# Reading a minibinder's interface with a Terriglobus SRPBCC protein

The starting design is an 83-residue minibinder that lays two helices against a ligand-binding SRPBCC domain-containing protein from Terriglobus.

Target sequence: MAEWTQDGDTFTLRDTAVVKAPIDRCFQLTCCIALVREELGMKPVTGRTEGLVQHGDEVRWEGWQLGLKHYHVTGISGYERPVFMQDSMLDGRFRTFQHDHHLRELPNDAGTELQDEVRFSLPFGFVGRLVARYVMVPHILRLLRSRFARIRRIAEGDAWRQYLPDEQTASHA

Starting design: MRPPTTPEEEIAARVRENVRRRDEESREYNEDFERVMARIEAGRARGAGLEDISPEDREVLRRYFEAARDKKGPFLRLYFPAR

Predicted complex (target, then binder):
Amino acid sequence: MAEWTQDGDTFTLRDTAVVKAPIDRCFQLTCCIALVREELGMKPVTGRTEGLVQHGDEVRWEGWQLGLKHYHVTGISGYERPVFMQDSMLDGRFRTFQHDHHLRELPNDAGTELQDEVRFSLPFGFVGRLVARYVMVPHILRLLRSRFARIRRIAEGDAWRQYLPDEQTASHA
Amino acid sequence: MRPPTTPEEEIAARVRENVRRRDEESREYNEDFERVMARIEAGRARGAGLEDISPEDREVLRRYFEAARDKKGPFLRLYFPAR
Repeated sequence: MAEWTQDGDTFTLRDTAVVKAPIDRCFQLTCCIALVREELGMKPVTGRTEGLVQHGDEVRWEGWQLGLKHYHVTGISGYERPVFMQDSMLDGRFRTFQHDHHLRELPNDAGTELQDEVRFSLPFGFVGRLVARYVMVPHILRLLRSRFARIRRIAEGDAWRQYLPDEQTASHA
Repeated sequence: MRPPTTPEEEIAARVRENVRRRDEESREYNEDFERVMARIEAGRARGAGLEDISPEDREVLRRYFEAARDKKGPFLRLYFPAR
């Protein structure tokens, strides 16, 4: 159930989904660079470019949208496995951009609840708010929905083994 | 001797620097825009129309939207592609 709110220049977007898979599998997929690359259609070019992001990691993403080169530098500013991960934009075209990932085990073996919260703002005052409200909000909400659909498909089936080959050998298994 | 910078502190500093740069790029344009809009609102209260906006104020508005378009180009081009 996707929703958004606005406070001045800052827009907050939220979405929630239930995934019938263990919380730690969902958490690892949330941190998986290969999966994020598929979701964004952008390439990780410097920093941590493969595997799972860790606290304090940085990833520079680059790609093309409508003939224009675009970049976004992300830092992992919050990390509490398996319940929380936060990424923040360190450099890019937004004024601010932060994405909080919350995970919670559901009772009675019902799976994992995933919640995304994106907070962003654009520069240039009045025009920035118009672009944010009418262009970026619908675009990011689409990305959030697509992200949860992809995570659900991968986590609930067998494909997660291709993204997380070391899970069965991890020291925390 | 200063303590080592933590990853959280480094990230926060980078976030603040990006904010500073984006604000610096737009500050003069935003201030000029707000001044012109205040003048337009004051004129409207006195019965002035849009035709009463000075050529200088029109040029400020033009520069503002042009700069905002250029700084927002990739995002606007998702919906309004360039010629």

The binder's first helix runs along target Leu90 to Arg95, making hydrogen bonds and salt bridges. Its far end joins the second helix around target Phe124, Phe126 and Val127. All structures and binding outcomes here are computed, not measured. Each replacement is made in the baseline, the best design so far.

## P74V

Problem: Would ordering P74V give us a better binder?

Solution: No, an equivalent one is predicted. Pro74, in the second helix, has no steady target contact, and valine only grazes target Val127. Valine fits within a helix more readily than proline, but the pose shifts and contacts are traded without net benefit.

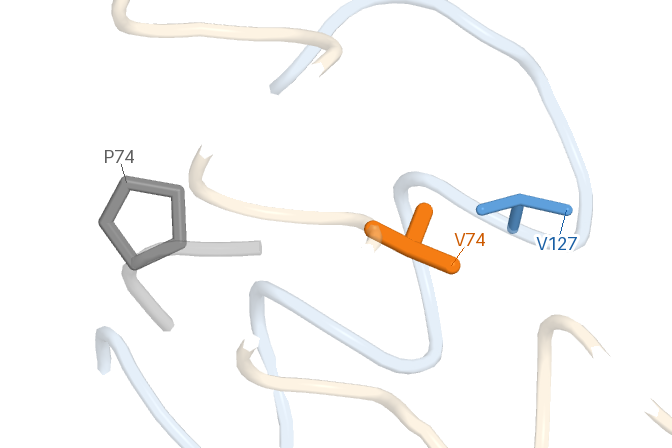
P74V near target Val127, with the old binder overlaid on the new pose, the old side chain gray, the new one orange and target residues blue. These views use one predicted model apiece and draw its polar contacts as dashes; some don't hold up in repeat predictions, and the text doesn't count them.

## I11V

Problem: Would I11V bind better or worse than the baseline?

Solution: About the same, by prediction. Early in the first helix, Ile11 rests on target Ser77 and Leu90. As the pose shifts, the smaller valine keeps Ser77 and exchanges Leu90 for Gly56, Gly75 and Ile76. Either branched side chain seems adequate, and Ile11 stays.

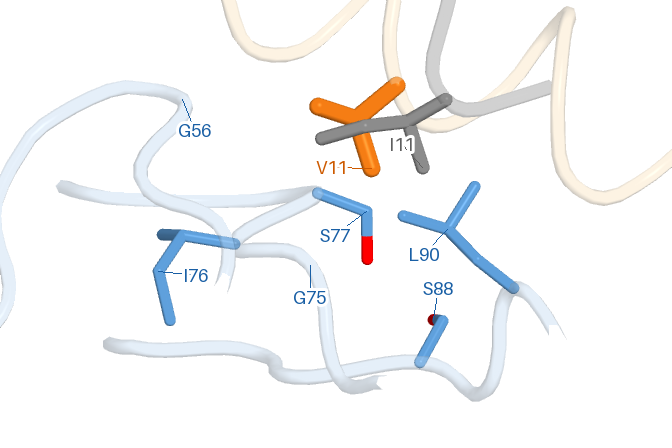
I11V with target Gly56, Gly75, Ile76, Ser77, Ser88 and Leu90.

## L78Y

Problem: Is L78Y something we would regret ordering?

Solution: Not really; predicted binding is unchanged. Leu78, late in the second helix, makes no steady contact in this baseline. The pose moves, but tyrosine merely brushes target Leu68, probably burying too little of its ring to matter.

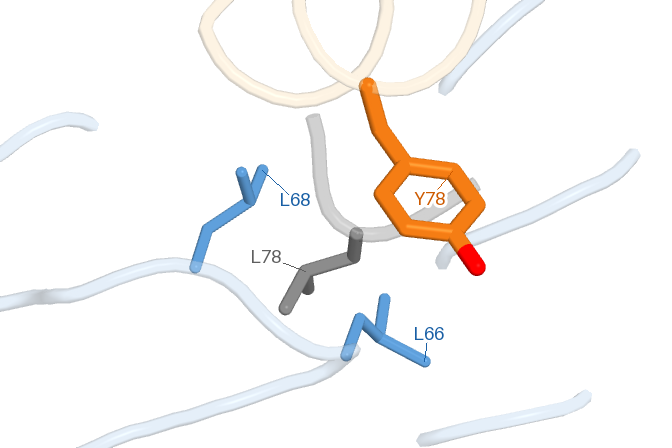
L78Y near target Leu66 and Leu68, with the old binder overlaid on the new pose.

## K71Y

Problem: How does K71Y compare with the baseline in affinity?

Solution: It is predicted to outperform it. In the second helix, Lys71 lies against target Phe124. Tyrosine keeps that contact, adds packing on Arg93 and Pro123, and hydrogen-bonds to the Arg93 backbone. A broad ring with a polar tip plausibly suits these loops better than a flexible, charged chain. K71Y joins the baseline.

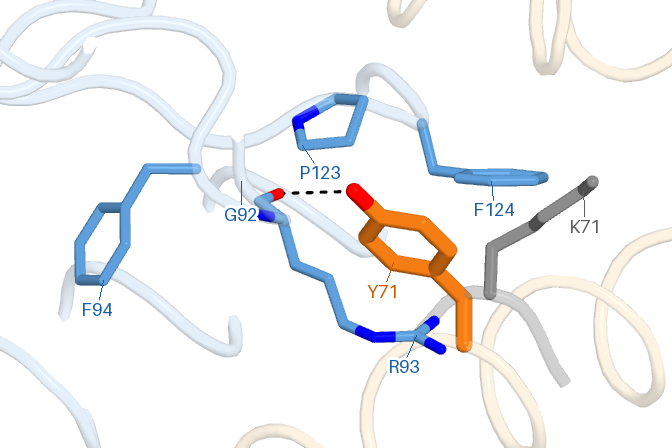
K71Y with target Gly92, Arg93, Phe94, Pro123 and Phe124.

## K72Y

Problem: Would ordering K72Y, next door, give us a better binder?

Solution: Yes, a far better one is predicted. Lys72 packs on target Leu122 and Val131 and hydrogen-bonds to the Pro123 backbone. Tyrosine preserves all this and also reaches Val127 and Gly128. The likely benefit is fuller coverage of a hydrophobic patch without carrying a charge into it. The baseline now holds both tyrosines.

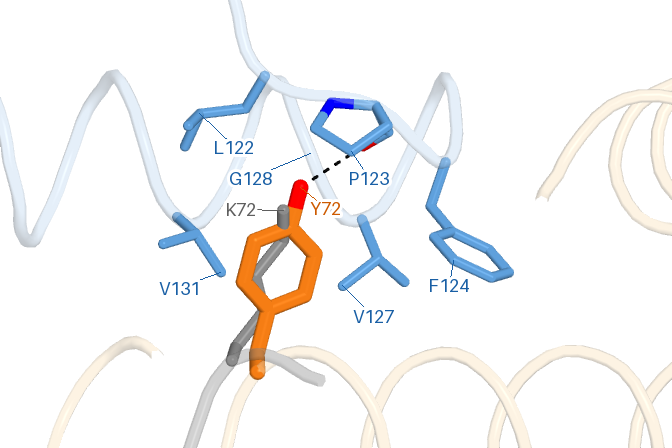
K72Y with target Leu122, Pro123, Phe124, Val127, Gly128 and Val131.

## Y64V

Problem: Would Y64V bind better or worse?

Solution: Worse, by prediction. From the second helix, Tyr64 hydrogen-bonds to the backbone of target Phe124, Phe126 and Val127, and packs on Val127. Valine, short and lacking a hydroxyl, barely reaches Val127, and binder Tyr72 loses that contact too. The lost bonds and packing probably explain the decline, so Tyr64 stays.

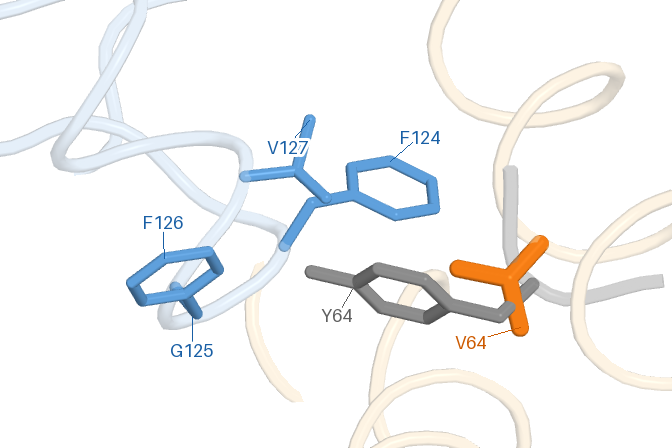
Y64V with target Phe124, Gly125, Phe126 and Val127.

## N18K

Problem: Would we regret ordering N18K?

Solution: Probably; predicted binding gets worse. The first helix's Asn18 packs on target Leu90 and Asp91 and hydrogen-bonds to the backbone of Gly92, Phe94 and Arg95. Lysine gives up those bonds and forms a salt bridge with Asp91, while binder Arg21 loses its own. A compact amide that both donates and accepts hydrogen bonds apparently fits better, and Asn18 remains.

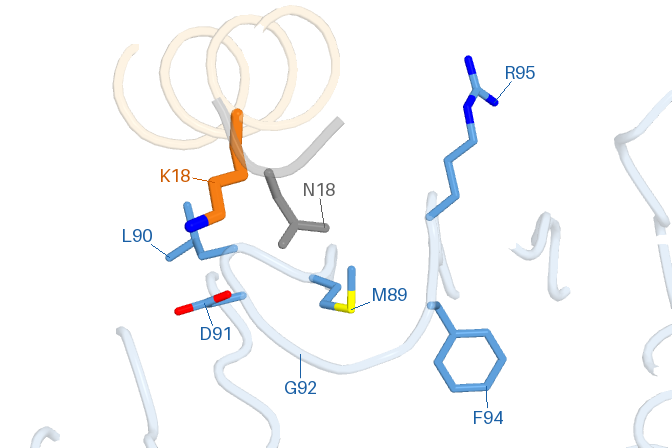
N18K with target Met89, Leu90, Asp91, Gly92, Phe94 and Arg95.

## R22E

Problem: How does R22E compare in affinity?

Solution: It is predicted to fall short of the baseline. A turn beyond Asn18, Arg22 hydrogen-bonds to the target's Gly92 backbone and packs on Arg93, Phe94, Arg95 and Pro123. Glutamate retains only Arg95, and binder Asn18 loses contacts as well. Arginine's reach and hydrogen-bond donors seem more useful than a charge opposite to Arg95's. Arg22 is kept.

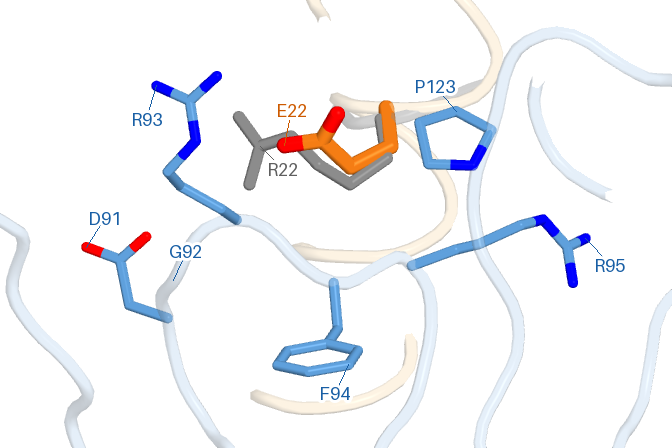
R22E with target Asp91, Gly92, Arg93, Phe94, Arg95 and Pro123.

## A67S

Problem: Would ordering A67S give us a better binder?

Solution: No, an equivalent one is expected. Alanine and serine both pack on target Phe124 from the second helix. The added hydroxyl finds no hydrogen-bond partner on the target, so the two small residues appear interchangeable.

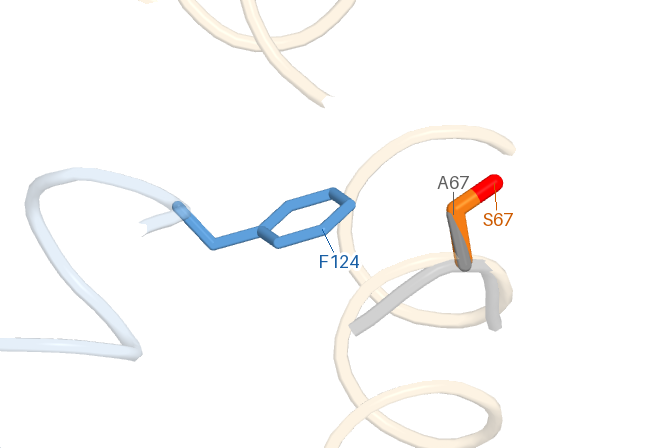
A67S with target Phe124.

## P81A

Problem: Would P81A bind better or worse?

Solution: Neither, by prediction. In the binder's tail, Pro81 grazes target Gln65, and alanine settles against it. Nearby, binder Tyr79 exchanges target His72 for His139. These trades at the interface's edge seem to cancel.

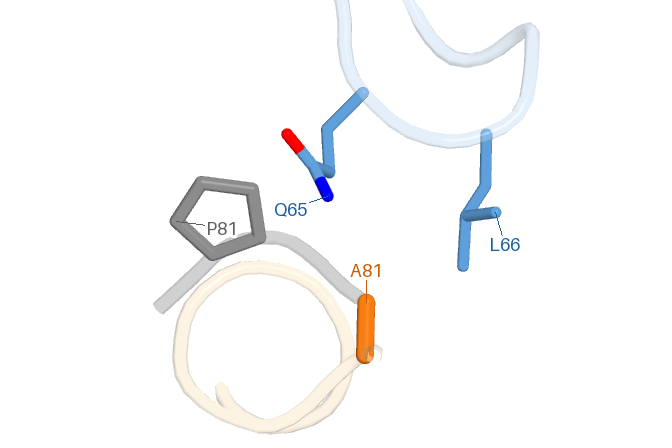
P81A near target Gln65 and Leu66, with the old binder overlaid on the new pose.

## S26E

Problem: Is S26E an order we would regret?

Solution: Probably; modelled binding weakens. Ser26, in the first helix, packs on target Phe124. Glutamate packs on Pro123 and hydrogen-bonds to the Phe124 backbone, but binder Asn18 loses its bonds to target Gly92 and Phe94. The larger, charged side chain may unseat the helix, costing more than it adds. Ser26 stays.

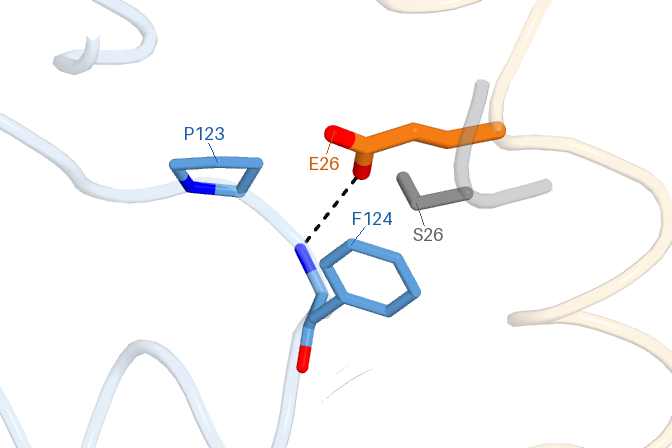
S26E with target Pro123 and Phe124.

## V15A

Problem: How does V15A compare in affinity?

Solution: It closely matches the baseline in prediction. The first helix's Val15 only skims target Ser88, Met89 and Leu90, and alanine still skims the latter two. Trimming so lightly engaged a side chain apparently costs little.

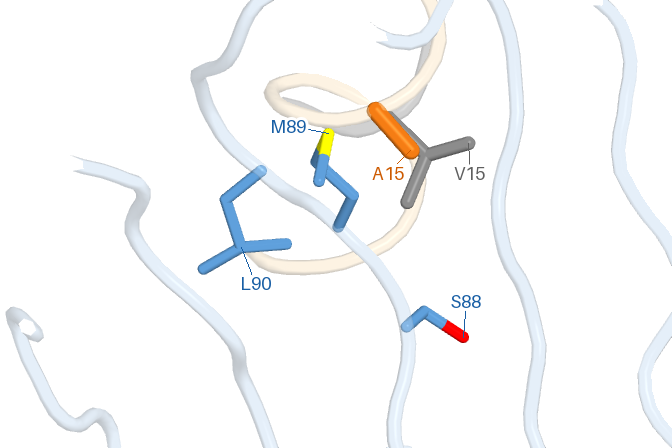
V15A with target Ser88, Met89 and Leu90.

## E34Q

Problem: Would ordering E34Q give us a better binder?

Solution: No, the prediction is for an equivalent one. Neither glutamate nor glutamine steadily contacts the target from this spot late in the first helix, which is probably why removing the charge makes little difference.

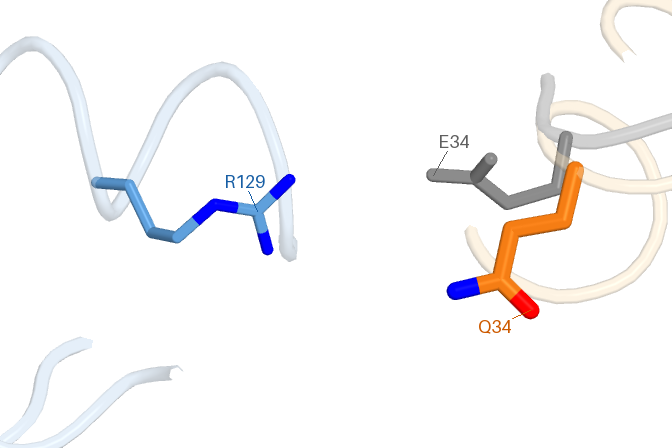
E34Q with target Arg129.

## Y29H

Problem: Would Y29H bind better or worse?

Solution: About the same is expected. Tyr29 packs on target Phe124 from the first helix, and histidine does likewise. A smaller, more polar ring seems sufficient for this contact.

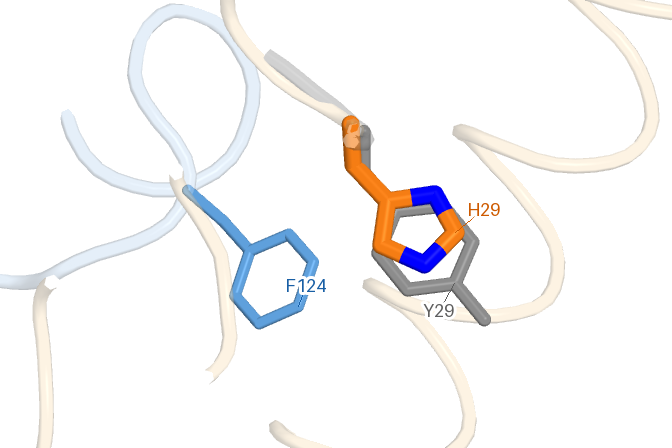
Y29H with target Phe124.

## P74E

Problem: Would we regret ordering P74E?

Solution: Not really; computed binding is unchanged. In this baseline, Pro74 brushes target His70 and Arg93. Glutamate does the same, forming no salt bridge with the arginine. As with valine earlier, the position seems too loosely engaged to matter much.

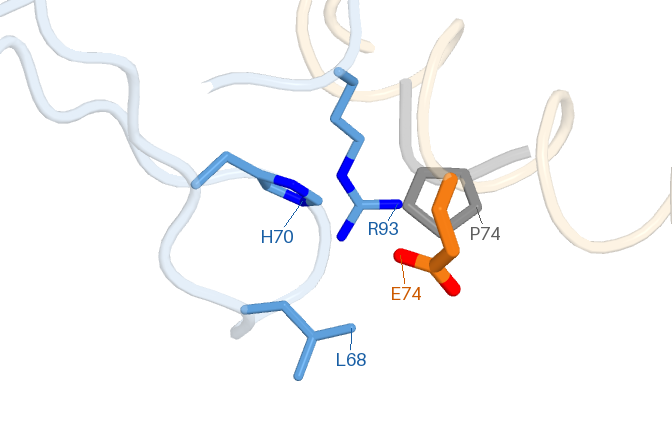
P74E with target Leu68, His70 and Arg93.

## F33H

Problem: How does F33H compare in affinity?

Solution: It is predicted to match the baseline. The first helix's Phe33 lies on target Phe126, and histidine preserves the contact, suggesting that either flat ring serves. Phe33 is retained.

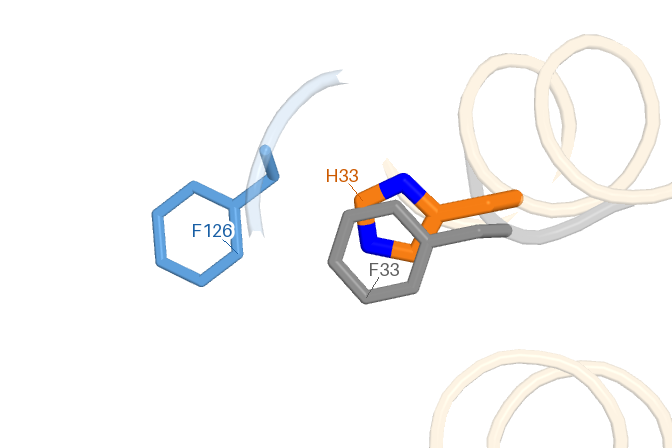
F33H with target Phe126.

## What this target wants

The best design carries K71Y and K72Y. It is predicted to bind far better than the start, with a confidently modelled interface.

Final design: MRPPTTPEEEIAARVRENVRRRDEESREYNEDFERVMARIEAGRARGAGLEDISPEDREVLRRYFEAARDYYGPFLRLYFPAR

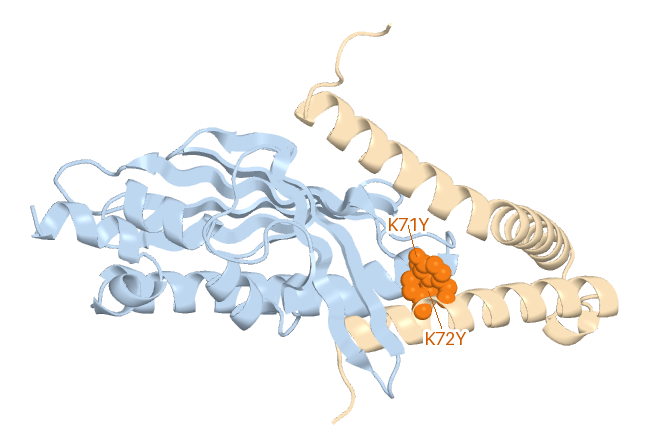
The whole final complex, with the target pale blue, the binder pale orange and the side chains that differ from the start as orange spheres.

The predictions favor tyrosines at binder positions 64, 71 and 72, where they combine packing with hydrogen bonds to the target's backbone, around Arg93 and from Pro123 to Val127. On the first helix, they favor Asn18's compact amide and Arg22's long, positive side chain against target Gly92 to Arg95, with a small residue at 26. Binder Arg14, Arg21 and Asp23 supply salt bridges to target Glu58, Asp91 and Arg95 respectively, though none was itself replaced.

Binder positions 29 and 33 accept histidine, 11 accepts valine and 67 serine, while the replacements tried at 15, 34, 74, 78 and 81 change little. The predictions argue against shrinking Tyr64 to valine, and against lysine at 18 or glutamate at 22 or 26, all of which disturb hydrogen bonds to the target's backbone.